# Designing an antibody against a MarR family regulator

An aspartate sits where a helix gives way to a loop, amid a cluster of glutamates on our target, a MarR family transcriptional regulator from Halorubrum. The binder is an antibody Fv. Every structure and effect described here comes from computer prediction, not measurement.

Target: MDRINKTDFKILEALADGERNIAANIALEIDANRGYINNRFSYLLSRDLVQRVGPKERSGLYQITEKGEVAVEHKQKYINDTVDNFESFVEDRLSEQTDSG

Starting design: VH: DVQLQESGPSLVKPSQTLSLTCSVTGDSGRPRRWSWIRKFPGNRLEYMGYVFTSGDTDYNPSLKSRISITRDTSKNQYYLDLNSVTTEDTATYYCANRPLGYWGQGTLVTVSA VL: DIVLTQSPATLSVTPGNSVSLSCRASQSVEILLHWYQQKSHESPRLLIKYASNRESGIPSRFRGRGRGTRFRLSINSVETEDFGMYFCQQRRGGTYTFGGGTKLEIK

In silico complex, binder last:
């Protein structure tokens, strides 16, 4: 996730409230171009920061993943460039939270 | 289950800073927006702003010069500071999460000499 | 600034009858229009999100509709527990504003 940007964090923050949503609603909430937001959702999917939900793949409904929640929680480490590989950092933190056993 | 509780003084003098705390119990600690809303006498609601778990904030432009919303995630507490209050700031103050899906009980703050 | 105008300000109804509450936006909010109920001595309660989606636990007698600038909340067969204040709210562009409210009271 070497080019996660400000808009991506805004999308993740809007989804972090635990709500399912469509990209069009998120674009309106954050006052962003719809086509641009669709491209950012494709990126966020490819990095496993969001996931599609619902009975069909084309339902258009998204939810933040646990990886996405860890990423948005540690946004400042990415912005301040205080870790060598932000995705590895996020994966390590995710493993600490989900390993119970 | 998640519970939110507002606390702070019920009486504040004009020109002082109104300071309130939202204490949260039963929450998993997952990243969220923590909002403050107030209800004036006469039933008018005003959204004041939020702080996100990361520390990011967004404020109602009408309050932007006077408001500060902060958090202490280690205490699971979220704070409202409103500077330079007048009698027009008399209201019931609520904290909320999940874009206003869960609300605290509210605390009445009276601004009076 | 998006202004939400609710009408009527007060609506008196006999339980069992149906009512419809109006919310008008000064500019389009698409479907980013939400409805809240506040009973006496209680905190506001989210009823409807995104114009028409009932929140979990909200009775089916509450129905929202609309898009753009004109929205309605219908309550079929009003029950005594439904009396109180009703507010609409918009969230377009991250600016959250509430309407002035409609008071639903017993006739």
């Amino acid at each position: 996730m070497d080019r996660i940007n400000k808009t991506d964090f805004k999308i993740l923050e809007a989804l972090a409230d635990g709500e399912r949503n469509i990209a069009a609603n998120i674009a309106l909430e954050i006052d962003a171009n719809r086509g641009y937001i669709n491209n950012r959702f494709s990126y966020l999917l490819s990095r496993d920061l969001v996931q599609r939900v619902g009975p069909k793949e084309r339902s258009g409904l998204y939810q933040i993943t646990e990886k996405g929640e860890v990423a948005v929680e540690h946004k400042q480490k990415y912005i301040n460039d205080t870790v060598d590989n932000f995705e590895s950092f996020v994966e390590d933190r995710l493993s600490e939270q989900t390993d119970s056993g | 289950d998640v519970q939110l509780q507002e606390s702070g003084p019920s009486l504040v003098k004009p020109s002082q800073t109104l300071s309130l705390t939202c204490s949260v119990t039963g929450d998993s600690g997952r990243p969220r927006r923590w909002s403050w809303i107030r209800k004036f006498p006469g039933n008018r609601l005003e959204y004041m702003g939020y702080v996100f778990t990361s520390g990011d904030t967004d404020y109602n432009p009408s309050l932007k010069s006077r408001i500060s919303i902060t958090r202490d995630t280690s205490k699971n507490q979220y704070y409202l500071d409103l500077n330079s209050v007048t009698t027009e700031d008399t209201a019931t103050y609520y904290c909320a999460n999940r874009p206003l899906g869960y609300w605290g009980q509210g605390t009445l703050v009276t601004v009076s000499a | 600034d998006i202004v939400l105008t609710q009408s009527p300000a007060t609506l008196s109804v006999t339980p069992g009858n149906s009512v419809s509450l109006s919310c008008r936006a000064s500019q389009s909010v698409e479907i980013l229009l939400h409805w809240y109920q506040q009973k006496s001595h209680e905190s506001p309660r989210l009823l409807i999100k995104y114009a028409s989606n009932r929140e979990s636990g909200i009775p089916s007698r509450f129905r929202g509709r609309g898009r753009g600038t004109r929205f309605r909340l219908s309550i079929n067969s009003v029950e005594t527990e439904d009396f109180g204040m009703y507010f609409c709210q918009q969230r377009r562009g991250g600016t959250y504003t509430f309407g002035g409210g409609t008071k639903l009271e017993i006739k």

H: and L: mark the binder's heavy and light chains, each numbered sequentially rather than by an antibody convention. Unprefixed residues, such as that aspartate, Asp17, belong to the target. Each design is built from and compared with the current lead, initially the starting design.

## The CDR2 loops and their neighbours

What happens with H:Phe52Pro and H:Asp56Ser in CDR-H2, plus L:Tyr50His in CDR-L2?

Result: Predicted binding is much weaker, with no reliable pose. In the lead, H:Phe52 rests on Glu13, Ala16 and Val72, H:Asp56 pairs with Lys75, and L:Tyr50 hydrogen-bonds to Asn21 and Glu29. Smaller side chains may not maintain these contacts.

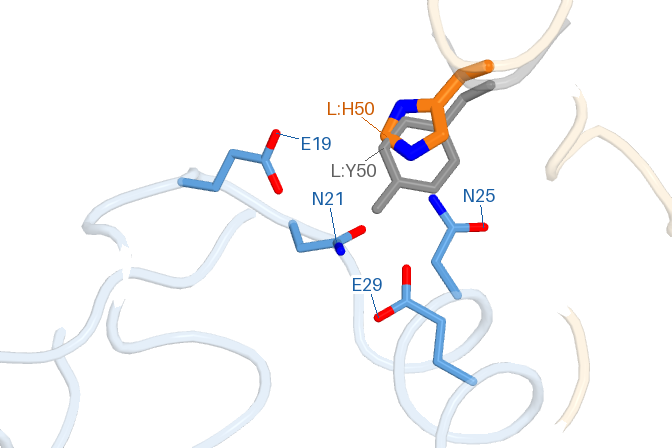
L:Tyr50His near Glu19, Asn21, Asn25 and Glu29, with the old side chain gray, the new one orange and the target blue. Throughout, dashed lines are the polar contacts of just the one model drawn; the text follows the consensus of the predictions, so the two can differ.

How does H:Phe52Met fare with H:Arg98Leu in CDR-H3 and L:Tyr50Trp?

Result: Predicted binding weakens. Methionine only grazes Glu13, and leucine loses the arginine's faint contacts. Tryptophan lies against Glu19 and Arg20, without the tyrosine's hydrogen bonds. New contacts elsewhere with Asp17 and Glu29 apparently do not compensate.

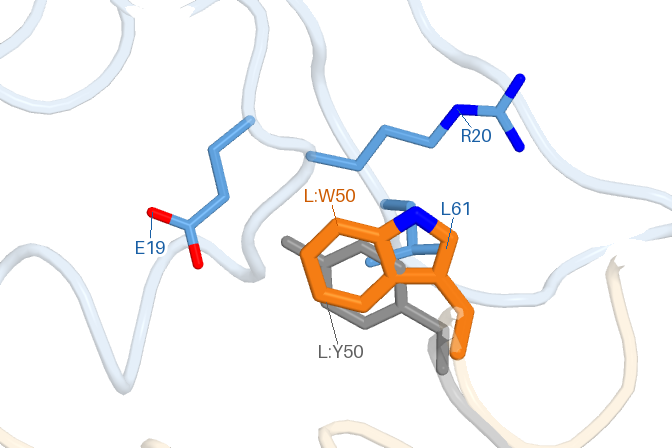
L:Tyr50Trp near Glu19, Arg20 and Leu61, with the old binder overlaid on the new pose.

What about H:Ser54Leu in CDR-H2, H:Arg98Asn, and L:Leu32Tyr in CDR-L1?

Result: Predicted binding is far weaker, and the pose is uncertain. The original heavy-chain residues only brush the target, whereas L:Leu32 nestles against Asn25, Leu28 and Glu29. Tyrosine may fit that patch poorly.

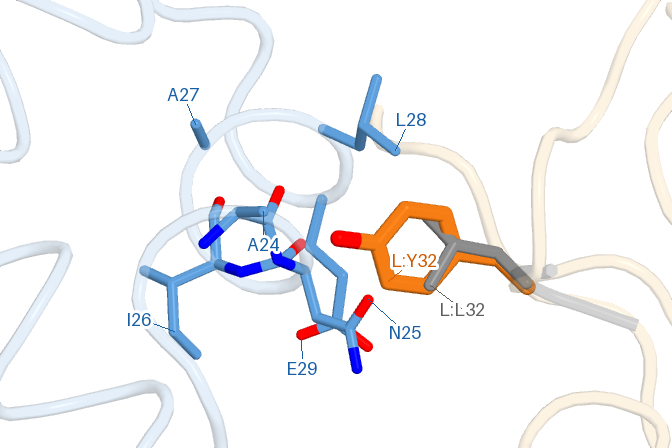
L:Leu32Tyr near Asn25, Leu28 and Glu29, overlaid on the lead's pose.

## Around Lys75 and Leu28

What follows from H:Asp56Lys with L:Arg92Ser in CDR-L3?

Result: The design has weaker predicted binding. Lysine replaces the salt bridge to Lys75 with a like charge and finds no steady partner. Serine gives up the arginine's packing on Leu28, and the pose shifts, taking L:Glu30 and L:Leu32 off Leu28 too.

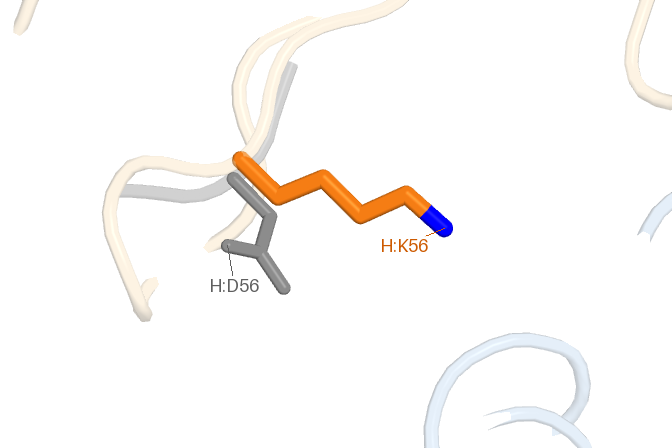
H:Asp56Lys, with the old binder overlaid on the new pose and no target residue close enough to draw.

How do H:Ser54Asp, L:Glu30Arg in CDR-L1, and L:Arg92Trp perform together?

Result: Predicted binding drops sharply, and no dependable pose emerges. Both original light-chain residues lean on Leu28, and their replacements may disturb that fit. The aspartate could also be repelled by Glu13 and Glu73.

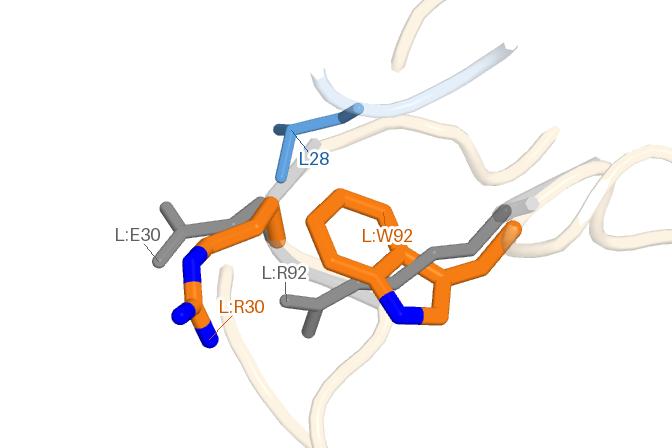
L:Arg92Trp and L:Glu30Arg near Leu28, overlaid on the lead's pose.

What if H:Pro31Ile in CDR-H1 joins H:Pro99Arg in CDR-H3 and L:Leu32Arg?

Result: Much weaker binding is predicted, without a trustworthy pose. In the lead, H:Pro31 lies against Glu69 and Val72, and H:Pro99 against Asp17. Arginine complements an acidic surface in charge, but may be too long for the proline and leucine positions.

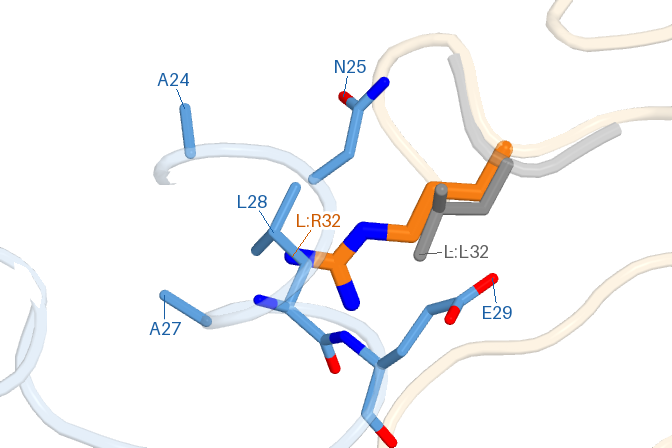
L:Leu32Arg near Asn25, Leu28 and Glu29, overlaid on the lead's pose.

## CDR-H1 and the surrounding loops

What do H:Arg32Ser and H:Trp34Phe in CDR-H1 do alongside L:Tyr96Trp in CDR-L3?

Result: Predicted binding is stronger, and this design becomes the current lead. H:Ser32 grazes Asp17 as the arginine did, and the other positions make no steady contact before or after. L:Tyr50 gains packing on Asn21 and Glu29, but other contacts fade, so the interface offers no clear explanation.

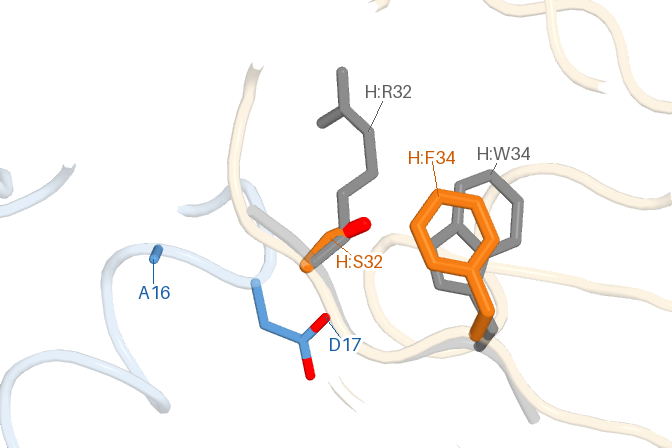
H:Arg32Ser and H:Trp34Phe near Ala16 and Asp17.

Next, what about H:Pro31Val, H:Arg33Lys and, in CDR-L1, L:Ile31Phe?

Result: Predicted binding is much weaker. Valine keeps the proline's packing and adds a backbone hydrogen bond to Asp17. Lysine keeps its own backbone bond to Asp17 but loses the arginine's salt bridge, while phenylalanine loses the isoleucine's contact with Leu28. Either loss could matter.

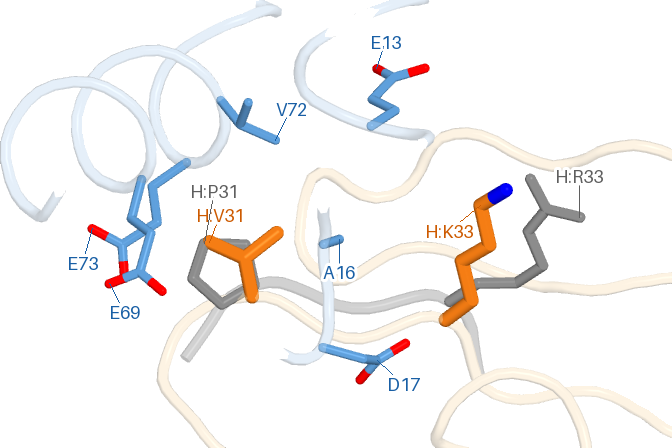
H:Pro31Val and H:Arg33Lys near Glu13, Asp17, Glu69 and Val72.

Where do H:Pro31Ser, H:Phe52Asp and L:Tyr50Ile take the design?

Result: Predicted binding falls a long way, leaving the pose in doubt. Polar groups replace the rings that cover Val72, with the aspartate risking repulsion from Glu13. Isoleucine lacks a hydroxyl to offer Asn21 and Glu29.

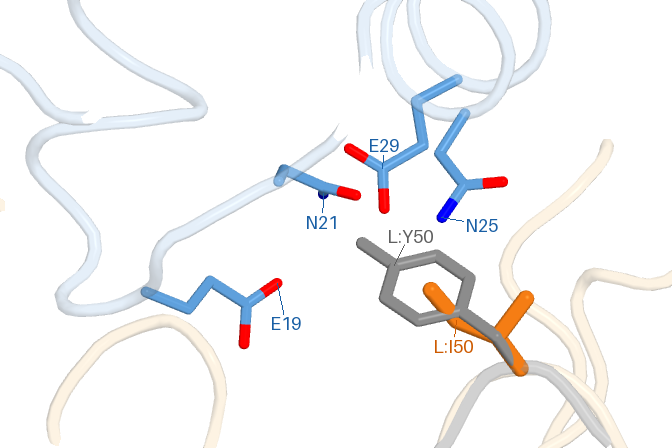
L:Tyr50Ile near Asn21, Asn25 and Glu29, overlaid on the lead's pose.

What is the effect of H:Ser54Pro, H:Asp56Gly and L:Glu30Met?

Result: Far weaker binding is predicted, with no settled pose. Glycine cannot reproduce the aspartate's salt bridge to Lys75 or its hydrogen bond to Gln76. Proline may reshape the loop, and methionine alters a contact with Leu28.

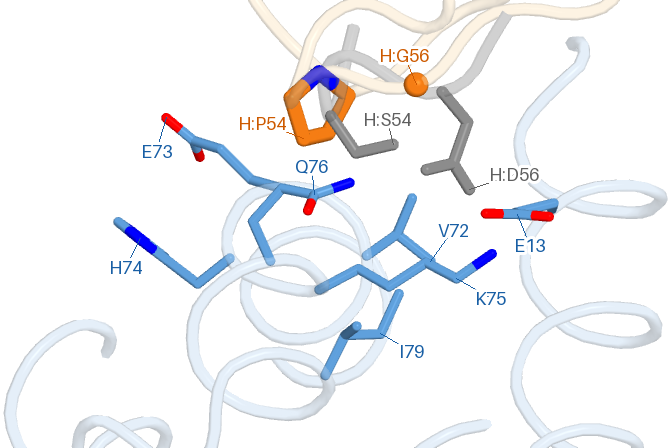
H:Ser54Pro and H:Asp56Gly near Glu13, Lys75 and Gln76, overlaid on the lead's pose.

How does the binder respond to H:Arg30Ile in CDR-H1, H:Pro99Asp and L:Glu30Asp?

Result: Predicted binding weakens greatly. Isoleucine forfeits the salt bridge to Glu69, and H:Asp99 lands beside the like-charged Glu19. L:Asp30 still meets Leu28, but the pose shifts, costing H:Pro31 its packing and H:Arg33 its salt bridge to Asp17.

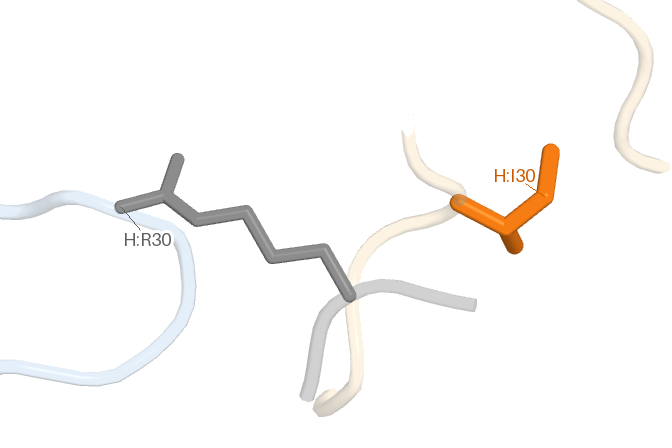
H:Arg30Ile, with the old binder overlaid on the new pose and no target residue close enough to draw.

What comes of H:Pro31Asp, H:Ser32Tyr and L:Ile31Leu?

Result: This combination has much weaker predicted binding. Tyrosine reaches Ala16 and Glu69, but the aspartate loses the proline's contacts, perhaps repelled by Glu69. H:Phe52 also leaves Val72, and the leucine does not retain the isoleucine's contact with Leu28.

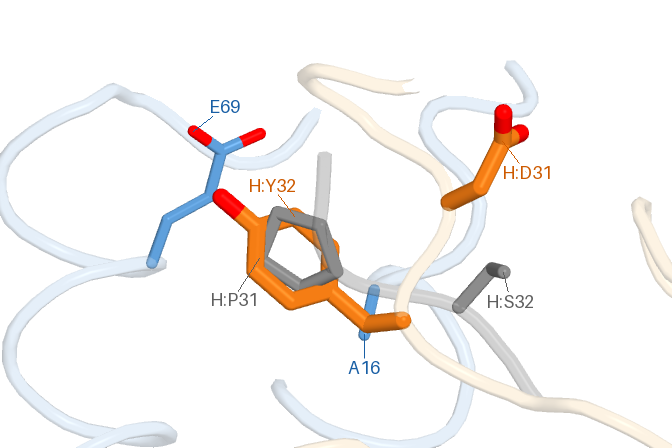
H:Pro31Asp and H:Ser32Tyr near Ala16 and Glu69, with the old binder overlaid on the new pose.

## CDR-H3 and the interface rim

What happens when H:Pro99Gly is paired with L:Thr95Arg in CDR-L3?

Result: Stronger binding is predicted, so both mutations enter the current lead. Proline only pressed against Asp17, whereas glycine hydrogen-bonds to it through the backbone, plausibly helped by its flexibility and the NH that proline lacks. H:Arg33 gains a salt bridge to Glu13. L:Arg95, like the threonine, makes no steady contact, though an indirect contribution remains possible.

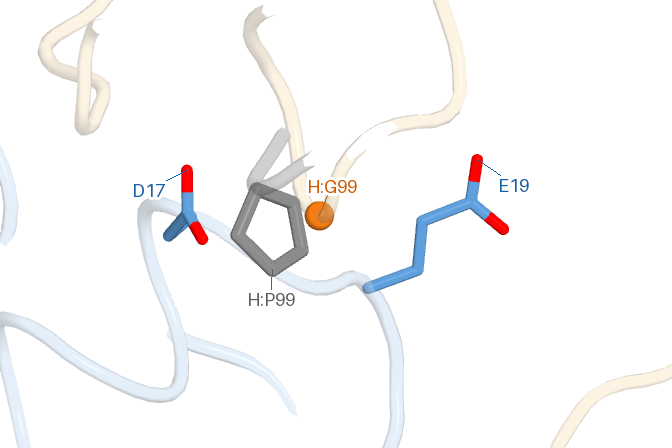
H:Pro99Gly near Asp17 and Glu19.

What about the reversion H:Phe34Trp, with L:Ile31Arg and, in CDR-L2, L:Asn53Thr?

Result: Predicted binding strengthens, making this the current lead. None of the new side chains touches the target steadily, and the isoleucine's faint contact with Asn25 disappears. H:Thr53 now rests on Glu73, but the contacts leave the gain largely unexplained.

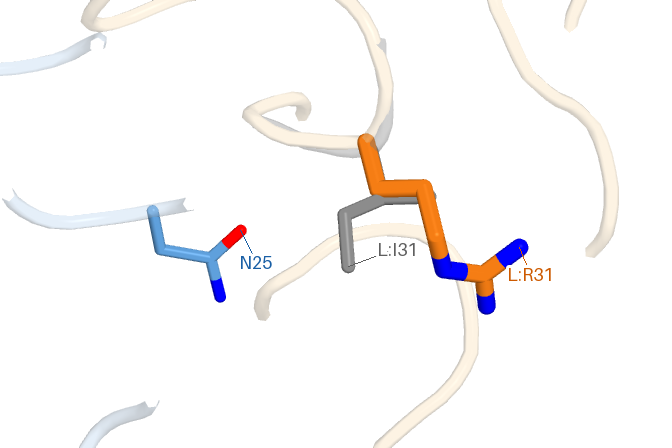
L:Ile31Arg near Asn25.

## CDR-H2 and the contacts around Glu29

How do H:Tyr50Asp and H:Phe52Ile in CDR-H2 fare with L:Gly94Asp in CDR-L3?

Result: Predicted binding is far weaker, and the pose is unresolved. In the lead, H:Tyr50 hydrogen-bonds to Glu13, and L:Gly94 to the backbone of Glu29. Each aspartate would face another acid, while isoleucine lacks the phenylalanine's broad face for Ala16 and Val72.

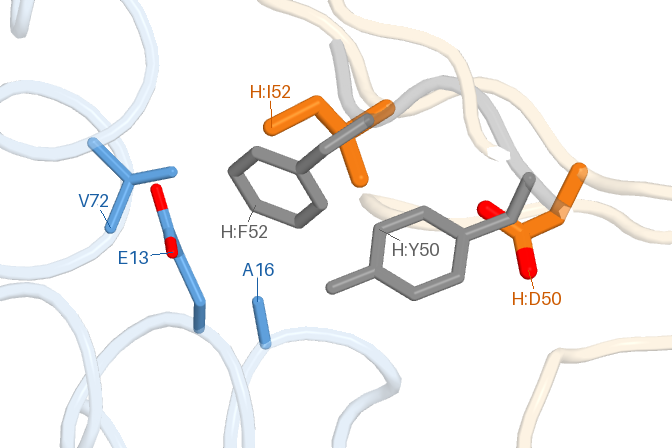
H:Phe52Ile and H:Tyr50Asp near Glu13, Ala16 and Val72.

What changes with H:Thr53Arg and H:Asp56Gln, both in CDR-H2?

Result: Predicted binding declines steeply. Arginine only skims Glu73, where threonine packed. Glutamine hydrogen-bonds to the backbone of Val72, Glu73 and Gln76, but its neutral amide cannot form the salt bridge to Lys75. H:Arg33 also switches its salt bridge from Glu13 to Asp17.

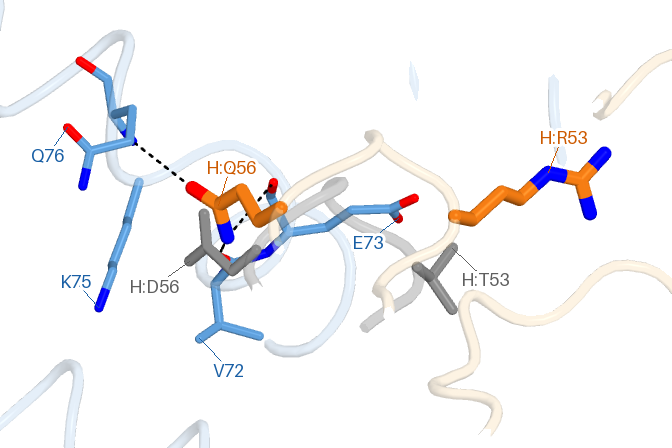
H:Asp56Gln and H:Thr53Arg near Glu73, Lys75 and Gln76, with the old binder overlaid on the new pose.

What do H:Tyr50Glu, L:Leu32Met and, in CDR-L3, L:Gly93Ser produce?

Result: Much weaker binding is predicted. Methionine preserves the leucine's contacts, but glutamate loses the tyrosine's hold on Glu13, probably through repulsion. Serine touches Asp31 and keeps the backbone bond to Leu28, while losing the one to Glu29. H:Arg33 trades Glu13 for Glu29.

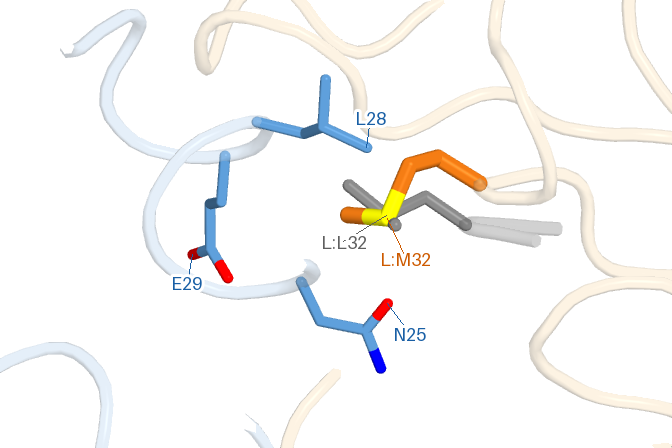
L:Leu32Met near Asn25, Leu28 and Glu29.

And H:Pro31Arg with L:Leu32Asn?

Result: Predicted binding is much weaker, with no credible pose. Both mutations replace nonpolar side chains with polar ones, which probably suit Val72 and Leu28 less well.

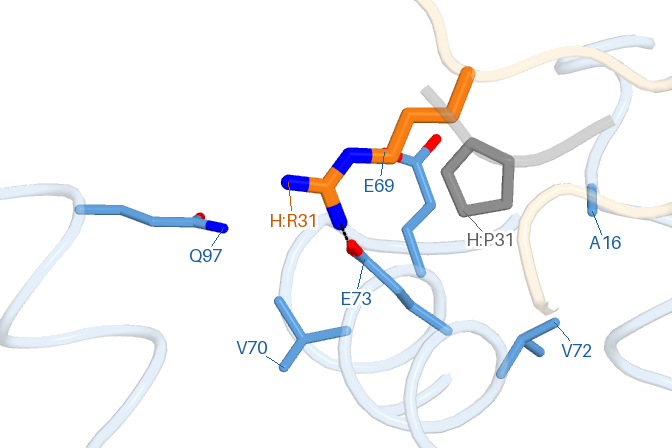
H:Pro31Arg near Glu69, Val72 and Glu73.

## What this target wants

The best design overall carries H:Arg32Ser, H:Pro99Gly, L:Ile31Arg, L:Asn53Thr, L:Thr95Arg and L:Tyr96Trp, with H:Trp34 restored. Its predicted binding is much stronger than at the start, and its interface is modelled with confidence.

Final design: VH: DVQLQESGPSLVKPSQTLSLTCSVTGDSGRPSRWSWIRKFPGNRLEYMGYVFTSGDTDYNPSLKSRISITRDTSKNQYYLDLNSVTTEDTATYYCANRGLGYWGQGTLVTVSA VL: DIVLTQSPATLSVTPGNSVSLSCRASQSVERLLHWYQQKSHESPRLLIKYASTRESGIPSRFRGRGRGTRFRLSINSVETEDFGMYFCQQRRGGRWTFGGGTKLEIK

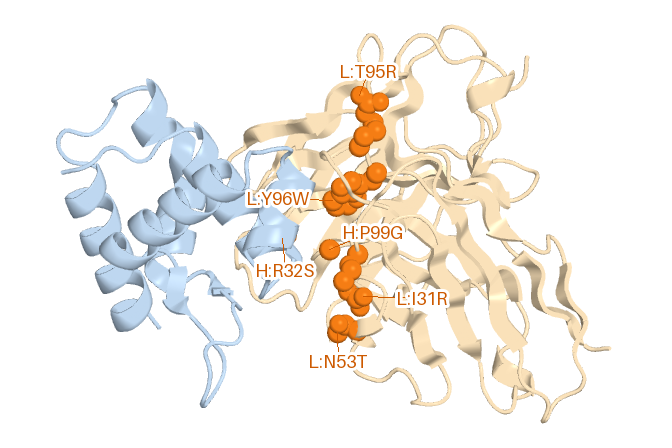
The final complex, with the target pale blue, the binder pale orange and side chains that differ from the start as orange spheres.

Because mutations come in groups, no single position's contribution is isolated. Taken together, the predictions favor well-placed charges: H:Arg30 for Glu69, H:Arg33 for Glu13, L:Lys49 for Glu19, and the acidic H:Asp56 for Lys75. They favor nonpolar cover from H:Pro31 and H:Phe52 over Val72 and from L:Leu32 over Leu28, with tyrosine hydrogen bonds from H:Tyr50 to Glu13 and from L:Tyr50 to Asn21 and Glu29. Glycine suits H:99, L:93 and L:94, where the backbone approaches Asp17, Leu28 and Glu29.

The predictions argue against adding acids opposite Glu13, Glu19, Glu29 or Glu69, removing the partner of Lys75, or replacing the nonpolar contacts with polar side chains, even positively charged ones.